# Mutating an antibody Fv against an Alteromonas YqcC family protein

The starting design is an antibody Fv modelled against a largely helical face of a YqcC family protein from Alteromonas. All structures and binding outcomes here are computed predictions, not measurements.

Target: MVNQVYQDMASAIETLVLLMDNEGLWPSTNSTDAEPSETALRSQVPFALDTMGFESWLAYVFIPKMKHILSAQMPIPSMSITPAAEQYFTQAPPAILDQLKTIDGLSSKANLNE

Starting design: VH: EVQLVESGGGLVQPGGSLRLSCAASGFTVSKHGMHWVRQAPGKGLEWVGWIRLSAGSIDYADSVKGRFTISADTSKNTAYLQMNSLRAEDTAVYYCARTYGGIDYWGQGTLVTVSS VL: DIQMTQSPSSLSASVGDRVTITCRASQDISSILAWYQQKPGKAPKLLIYSASSLQSGVPSRFSGSGSGTDFTLTISSLQPEDFATYYCQQNNKLPLTFGQGTKVEIK

Computed backbone of the complex, before any changes:
């Protein structure tokens, strides 16, 4: 049941981790940043914008959720992250924006094949 | 102050095993990408692998995949490189390093010599 | 794997000279490239990250430029302490890869 879309998404998520880490954008590498509280992680606002920055949402909400979905072979959700990144991720490196576009495209592919 | 101190290098026979340690201070290993990079005598730098524990990410260079294992112990703030099935071409100084922007802090290195 | 090719492999220059080292990636790495300095018997030291960002504590005579596949490290006025080997490294995709190095010798 493992198909190419699951393998491609797993690789895409690991590339996002690498890019965020290597660009110094992973929030936990900044000694002054705190990890989000349990309450912040349970935000019902899209992308948790009321409780954390977009970088923190990627690191603490999106990436862990996607890794769980992929490891448990759960359905890949339909998603469109790039527009929010363009609006809220100030001065994101082009490589990270391109990677988010790739992830959005893979989620579309996964949902067309259902 | 950020510090990385490698230990555990030494002389080992081909086919043997060795475990390197990278003790960190001034930051938490689970919250940074931690890399192992090696340099054979008189040669350039070669990436060995990495762990980003908070993200659940681990990967290896093809030359060591299946033989080397990277891990970390958060209670000791230490990363490890377990090297099995060692070969002569694994002879090198092994550096541990962390990522922030680039690989911004390196340990002093520990020499591993694989020889009969 | 992304191959990184440095040029030249070695050079000799006088104190005060402008030195340029180039690095070419075998495929597009955006601007996700670092430069390191290594002196004999020492660990490498980060000079430049993200192609052009100067690491804290590095003298301003060092600068980096480029994007895509072609990158340059420049030392605007070479100093005696700049005798070292310089490496580029791509951080865009695993496995991380280094150039073969450029040895800078002071005449």
């Amino acid at each position: 049941m493992v198909n190419q879309v699951y393998q491609d998404m797993a690789s895409a998520i690991e590339t996002l981790v690498l890019l965020m880490d290597n660009e110094g954008l992973w929030p936990s590498t900044n000694s002054t940043d705190a990890e989000p509280s349990e309450t912040a992680l349970r935000s019902q606002v899209p992308f948790a914008l009321d409780t954390m920055g977009f970088e923190s949402w990627l690191a603490y909400v999106f990436i862990p959720k996607m890794k769980h979905i992929l490891s448990a072979q759960m359905p890949i959700p339909s998603m469109s992250i790039t527009p929010a990144a363009e609006q809220y991720f100030t001065q994101a490196p082009p490589a990270i924006l391109d990677q988010l576009k790739t992830i959005d495209g893979l989620s579309s592919k996964a949902n067309l094949n259902e | 102050e950020v510090q990385l101190v490698e230990s555990g290098g030494g002389l080992v026979q081909p086919g043997g095993s060795l475990r390197l340690s990278c003790a960190a201070s001034g930051f938490t290993v689970s919250k940074h990408g931690m890399h192992w990079v090696r340099q054979a005598p008189g040669k350039g730098l070669e990436w060995v692998g990495w762990i980003r524990l908070s993200a659940g990410s681990i990967d290896y260079a093809d030359s060591v995949k299946g033989r080397f294992t990277i891990s970390a112990d958060t209670s000791k703030n230490t990363a490890y490189l377990q090297m099995n099935s060692l070969r002569a071409e694994d002879t090198a100084v092994y550096y541990c390093a962390r990522t922030y922007g680039g690989i911004d802090y390196w340990g002093q290195g520990t020499l591993v010599t694989v020889s009969s | 794997d992304i191959q990184m090719t440095q040029s030249p492999s070695s050079l000799s220059a006088s104190v005060g000279d402008r030195v340029t080292i180039t690095c070419r990636a075998s495929q597009d790495i955006s601007s996700i490239l670092a430069w390191y300095q290594q002196k004999p018997g020492k660990a490498p030291k980060l000079l430049i990250y993200s192609a052009s960002s100067l690491q804290s504590g590095v003298p301003s005579r060092f600068s980096g430029s480029g994007s895509g596949t072609d990158f340059t490290l420049t030392i605007s006025s070479l100093q005696p302490e700049d005798f070292a080997t310089y490496y580029c490294q791509q951080n865009n995709k695993l496995p991380l890869t280094f150039g073969q190095g450029t040895k800078v010798e002071i005449k």

Binder residues carry H: (heavy) or L: (light), and target residues have no prefix. Numbering is sequential along each chain.

CDR-H2 lies across a target helix: H:Trp50 covers Val17 and Leu18, and H:Arg52 forms a salt bridge with Asp21. L:Leu94 and L:Leu96 also meet Leu18, while CDR-H3 sits by Asp21, Asn22 and Gly24. Each mutant is compared with its parent, the best design so far.

## H:G33P and L:S50Y

The backbone of H:Gly33 hydrogen-bonds to Asp21, and L:Ser50 grazes Glu23. Modelling suggests that this mutant loses affinity, so the parent stays.

The mutant cannot be placed reliably. Proline lacks a backbone NH to offer Asp21, a possible cause, but the tyrosine may also contribute.

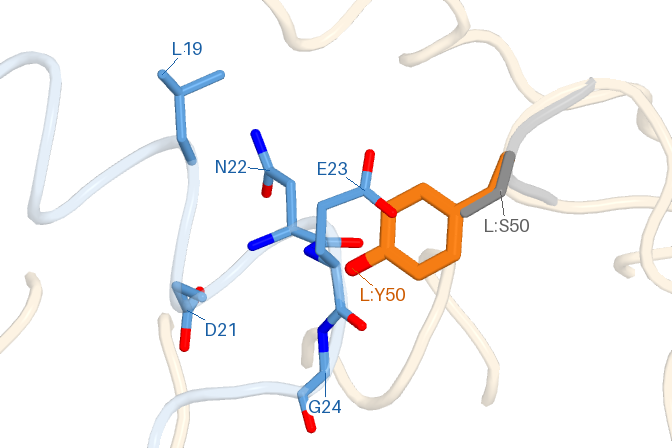
L:S50Y overlaid on the parent's pose near Asn22 and Glu23, with the old side chain gray, the new one orange and target residues blue. In every panel, a dashed line is a polar contact in that particular model; the description keeps to bonds found in a majority of the models.

## H:S57N and H:T99E

H:Ser57 hydrogen-bonds to Glu14 and Lys67, while H:Thr99 rests against Asp21 and Asn22. The computed binding call is a large loss, and both mutations are dropped.

No dependable pose emerges. Glutamate beside Asp21 could be repelled, though its effect cannot be separated from the asparagine's.

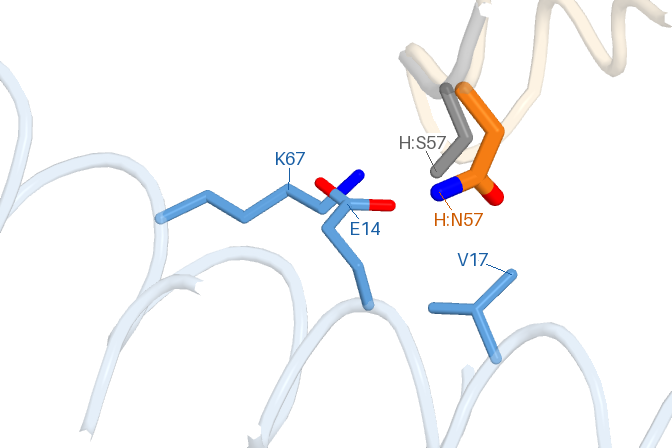
H:S57N overlaid on the parent's pose beside Glu14, Val17 and Lys67.

## L:S30Y

In CDR-L1, L:Ser30 only brushes Ala95. Predicted binding goes up with tyrosine, and this mutant becomes the parent.

The ring lies against Pro94, Ala95 and Asp98, and the residue hydrogen-bonds to Asp98. Reaching this second patch probably outweighs the contacts lost elsewhere, including the H:Gly33 bond to Asp21.

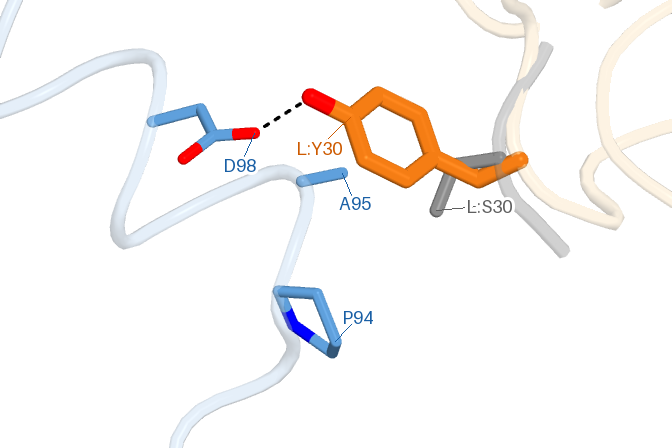
L:S30Y with Pro94, Ala95 and Asp98.

## H:R52Y and H:A55D

H:Arg52 pairs with Asp21, touches Trp26 and hydrogen-bonds to Ser28. H:Ala55 nestles against Val17 and Trp26, its backbone bonded to Lys67. Modelling suggests a steep fall in affinity, so neither mutation is kept.

The binding mode is uncertain. Putting a charge against hydrophobic Val17 and Trp26 may be costly, as may a rigid ring at H:52.

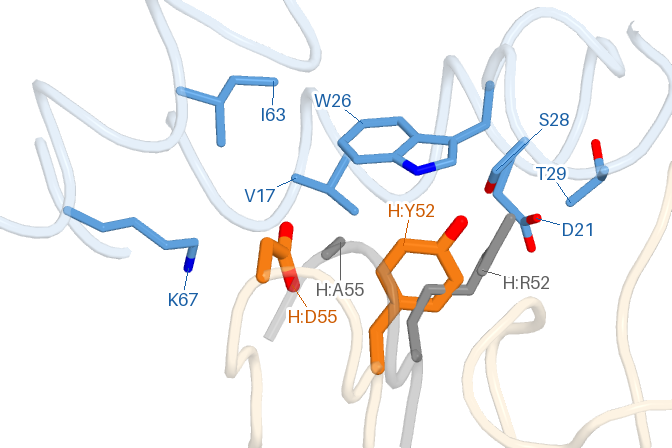
H:R52Y and H:A55D with Val17, Asp21, Trp26 and Lys67.

## H:S57Y and L:N92V

H:Ser57 bonds to Glu14 and Lys67, and L:Asn92 skims Thr15, Leu18, Leu19 and Ala95. The predicted call is a gain, and both mutations carry forward.

H:Tyr57 trades those hydrogen bonds for packing across Ile13, Glu14, Val17 and Lys67. Glu14 gains a bond from H:Trp50 but also nears the like-charged H:Asp59. L:Val92 remains peripheral, so the tyrosine seems the likelier contributor, though it is not tested alone.

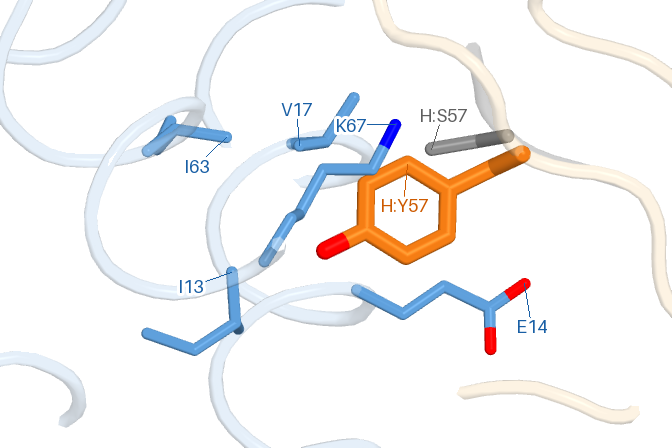
H:S57Y with Ile13, Glu14, Val17 and Lys67.

## H:A55W and L:L96W

H:Ala55 contacts Val17, Trp26 and Lys67, while L:Leu96 touches Leu18. With two tryptophans, predicted binding goes down sharply, and the parent stands.

H:Trp55 additionally reaches Ala59 and Ile63, and L:Trp96 still meets Leu18. However, H:Arg52 leaves Trp26 and H:Gly56 loses its bond to Lys67, suggesting that the added bulk displaces CDR-H2.

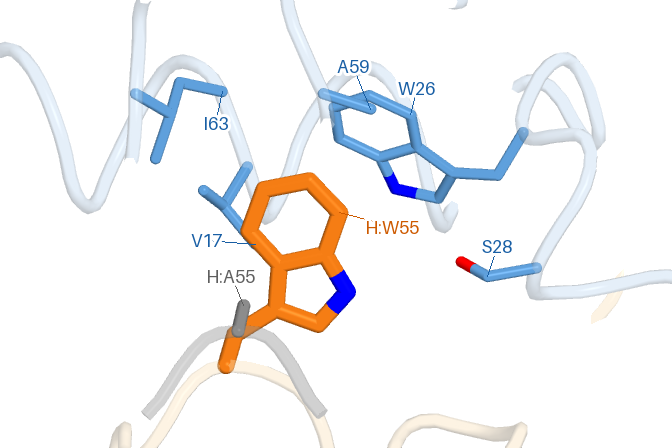
H:A55W with Val17, Trp26, Ala59 and Ile63.

## H:R52K

H:Arg52 lies against Trp26 and forms its salt bridge with Asp21. Modelling suggests that the binder gains affinity with lysine, which joins the parent.

Lysine keeps those contacts, while new hydrogen bonds link H:Gly33 and H:Thr99 to Asp21, and H:Ser54 to Trp26. The slimmer side chain may let its neighbours settle closer.

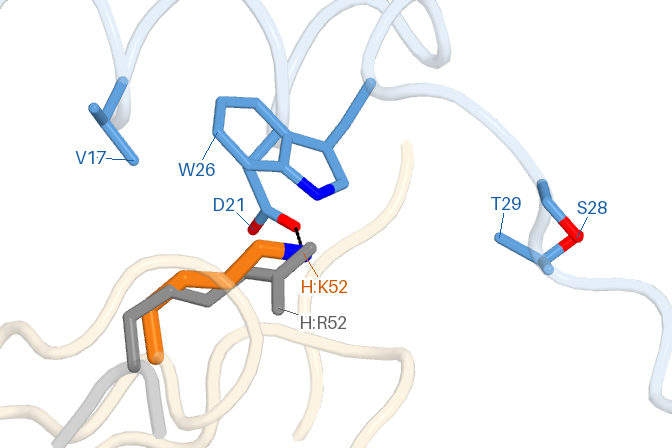
H:R52K with Val17, Asp21 and Trp26.

## L:N91L

In CDR-L3, L:Asn91 touches Asn22 and bonds to it through the backbone. The computed call is no change, so asparagine stays.

Leucine preserves both interactions, plausibly because a backbone bond needs no particular side chain. The H:Gly101 bond to Asn22 disappears without evident cost.

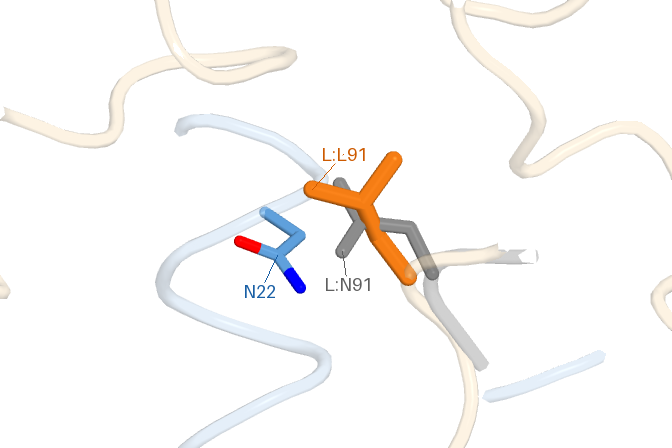
L:N91L beside Asn22.

## H:W50Y and H:Y57D

H:Trp50 bonds to Glu14 and covers Val17 and Leu18, while H:Tyr57 spans Ile13, Glu14, Val17 and Lys67. Expected binding goes far down, and the mutant is discarded.

Its placement is unresolved. Both mutations shrink the aromatic surface, and aspartate brings negative charge toward Glu14; either effect could hurt.

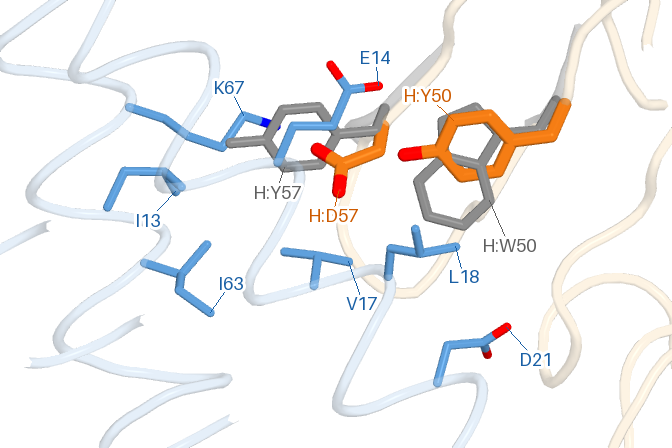
H:Y57D and H:W50Y overlaid on the parent's pose near Glu14, Val17 and Leu18.

## H:Y57R and H:D59T

H:Tyr57 covers that same patch, and H:Asp59 presses against Glu14 despite their shared charge. Modelling suggests a large loss of affinity, leaving the parent unchanged.

There is no trustworthy pose to inspect. Any relief of repulsion at Glu14 may be outweighed by losing the ring or placing arginine near Lys67.

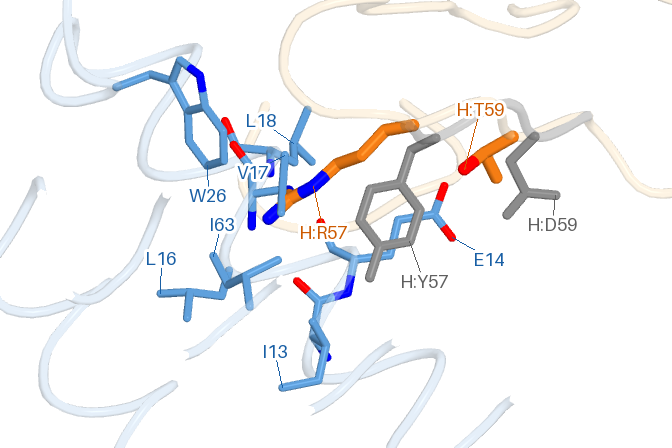
H:Y57R and H:D59T overlaid on the parent's pose near Ile13, Glu14 and Val17.

## L:L96F

L:Leu96 makes a hydrophobic contact with Leu18. The predicted call for phenylalanine is no change, and leucine is retained.

The ring also meets Leu18, apparently doing the same job. New contacts from H:His32 to Thr29 and H:Lys52 to Val17 bring no clear benefit.

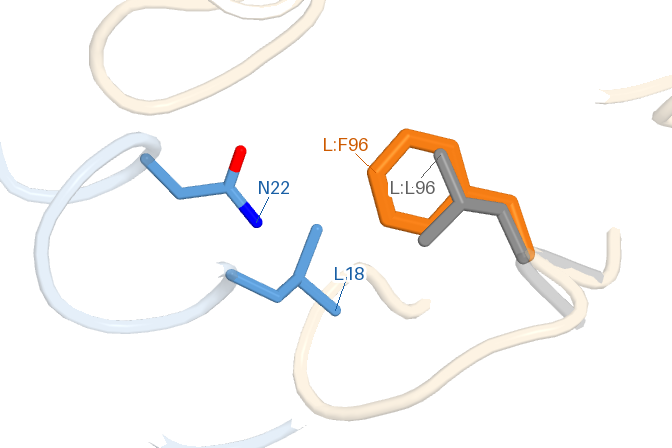
L:L96F with Leu18 and Asn22.

## L:L94M

L:Leu94 sits against Glu14 and Leu18. With methionine, computed binding drops steeply, so the parent remains.

The mutant has no reliable pose, so contacts cannot explain the result. Since both residues are hydrophobic, leucine's branched shape may be what matters.

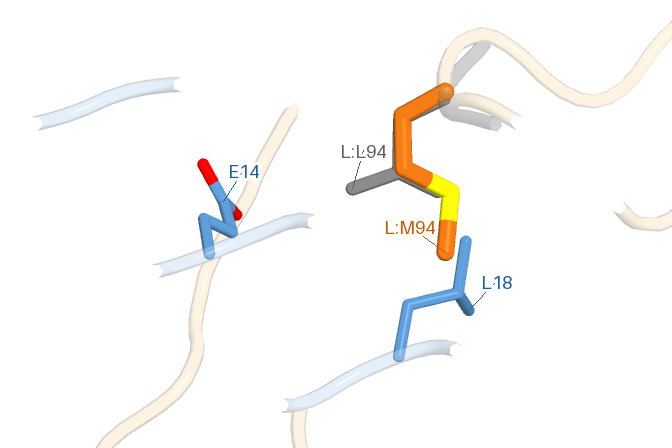
L:L94M overlaid on the parent's pose beside Glu14 and Leu18.

## H:K52L

H:Lys52 touches Trp26 and pairs its charge with Asp21. Modelling suggests that the binder retains its affinity with leucine, and the parent keeps lysine.

Leucine contacts both residues without a salt bridge. Fit therefore seems to count for more than charge here.

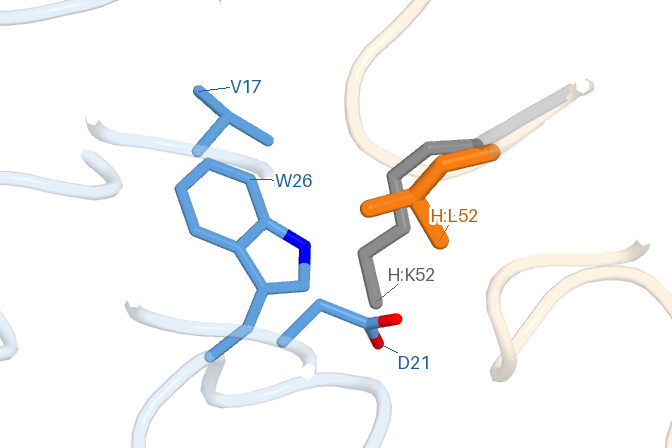
H:K52L with Val17, Asp21 and Trp26.

## H:S54W and L:L94V

H:Ser54 hydrogen-bonds to Trp26, and L:Leu94 leans on Glu14 and Leu18. The modelled call is a large loss, and neither mutation survives.

H:Trp54 gives up the bond and touches Glu35 instead, while the shorter L:Val94 scarcely reaches its partners. Either could be responsible, although L:L94M already suggests that L:94 is sensitive.

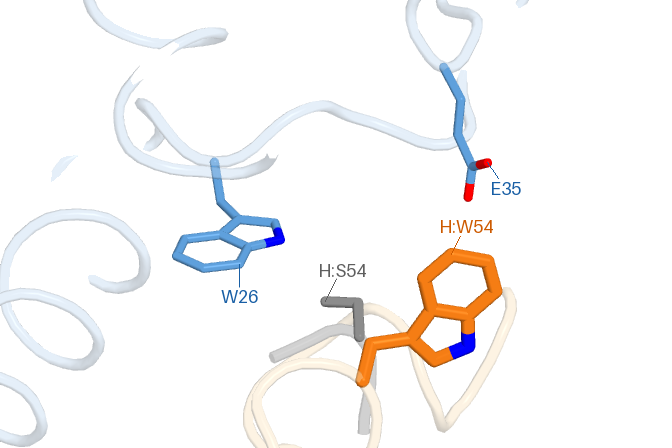
H:S54W with Trp26 and Glu35.

## H:T99H and L:Y30L

H:Thr99 bonds to Asp21 and Asn22, while L:Tyr30 engages Pro94, Ala95 and Asp98. Predicted binding goes down, and the pair is set aside.

H:His99 touches Leu18 and Asp21 but bonds only to Asn22. L:Leu30 loses Pro94 and the Asp98 bond. Backbone bonds from H:Gly33 and H:Gly101 also vanish, so a thinner polar network is a plausible cause.

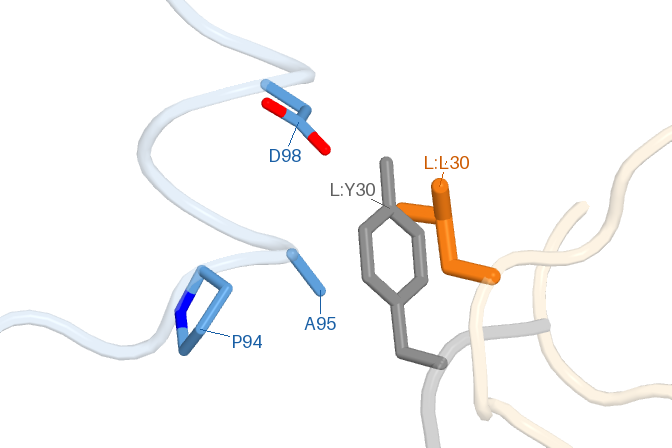
L:Y30L with Pro94, Ala95 and Asp98.

## H:H32L

In CDR-H1, H:His32 makes only glancing contact with Asp21 and Thr29. Modelling suggests that affinity holds about level, so histidine stays.

Leucine sits more closely against Thr29. That may offset the loss of the H:Gly33 and H:Gly101 bonds and the H:Trp50 contact with Val17.

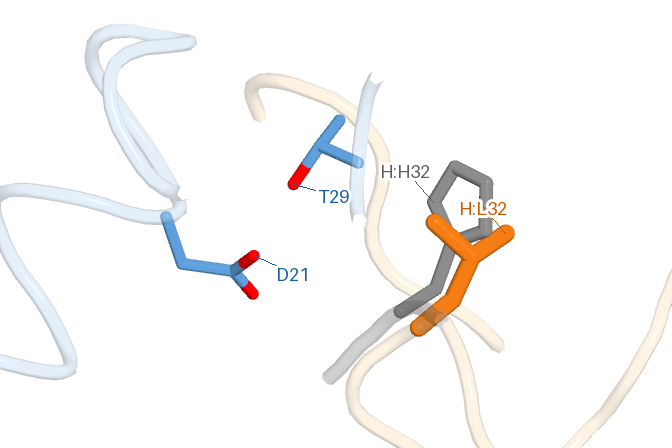
H:H32L with Asp21 and Thr29.

## H:G101R

In CDR-H3, H:Gly101 shares a backbone-to-backbone hydrogen bond with Asn22. The computed call for arginine is a gain, making this mutant the parent.

That bond persists, and H:Gly102 gains a backbone bond to Asn22 as L:Asn91 loses one. The arginine side chain has no clear partner, so the contacts leave the gain largely unexplained.

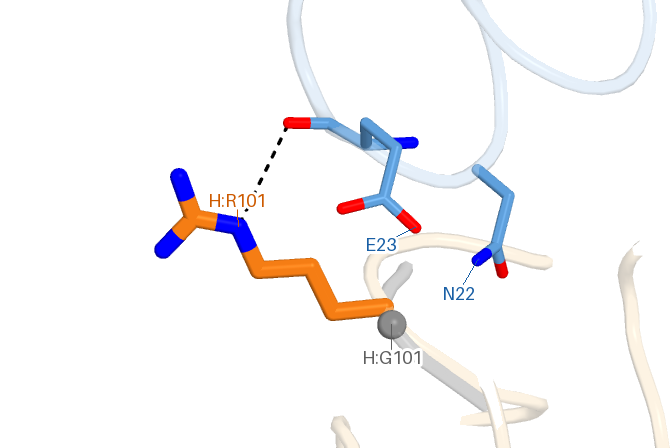
H:G101R with Asn22 and Glu23.

## H:K52R and H:Y100Q

H:Lys52 contacts Asp21 and Trp26, and H:Tyr100 rests on Gly24. Expected binding goes down, and both mutations are rejected.

Arginine keeps the salt bridge, but the hydrogen bonds that arrived with lysine disappear, supporting the idea that it crowds its neighbours. H:Gln100 leaves Gly24 and merely brushes Asp21 and Asn22, which may add to the loss.

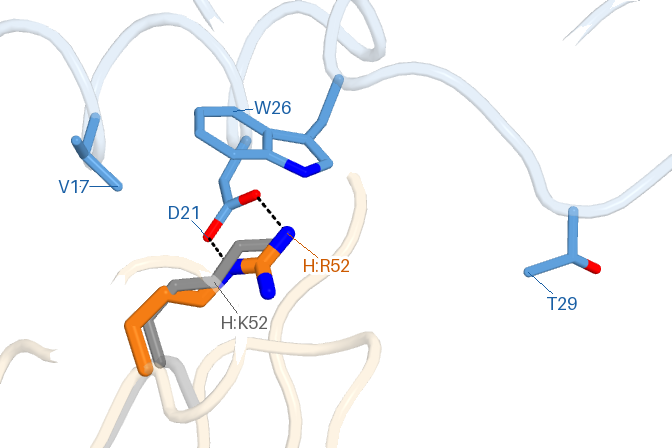
H:K52R with Val17, Asp21 and Trp26.

## The design with H:R52K, H:S57Y, H:G101R, L:S30Y and L:N92V

The best design overall carries these five mutations. It is predicted to bind far better than the starting design, and its interface is modelled with confidence.

Final design: VH: EVQLVESGGGLVQPGGSLRLSCAASGFTVSKHGMHWVRQAPGKGLEWVGWIKLSAGYIDYADSVKGRFTISADTSKNTAYLQMNSLRAEDTAVYYCARTYRGIDYWGQGTLVTVSS VL: DIQMTQSPSSLSASVGDRVTITCRASQDIYSILAWYQQKPGKAPKLLIYSASSLQSGVPSRFSGSGSGTDFTLTISSLQPEDFATYYCQQNVKLPLTFGQGTKVEIK

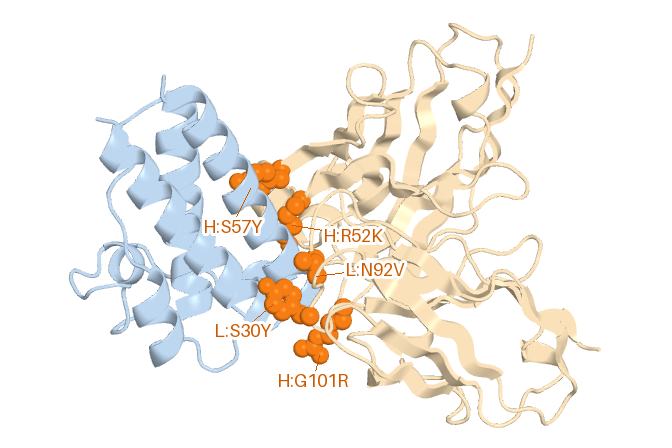
The whole final complex, with the target pale blue, the binder pale orange and side chains that differ from the start as orange spheres.

## What this target wants from a binder

The predictions favor aromatic and hydrophobic cover from Ile13 to Leu18, supplied by H:Trp50, H:Tyr57, L:Leu94 and either leucine or phenylalanine at L:96. They also favor tyrosine at L:30, which both reaches Pro94 and bonds to Asp98.

Around Asp21, Asn22 and Trp26, they favor close fit and hydrogen bonds, many from the backbone. Lysine or leucine suits H:52 better than arginine, alongside small residues at H:33, H:54, H:55 and H:99. Arginine is preferred to glycine at H:101, for uncertain reasons.

They argue against methionine at L:94 and, less firmly because the evidence comes from paired mutations, against acidic residues at H:55, H:57 or H:99, proline at H:33, and tryptophan at H:54 or H:55. Extra bulk appears most useful where it reaches new surface without dislodging the CDR-H2 loop.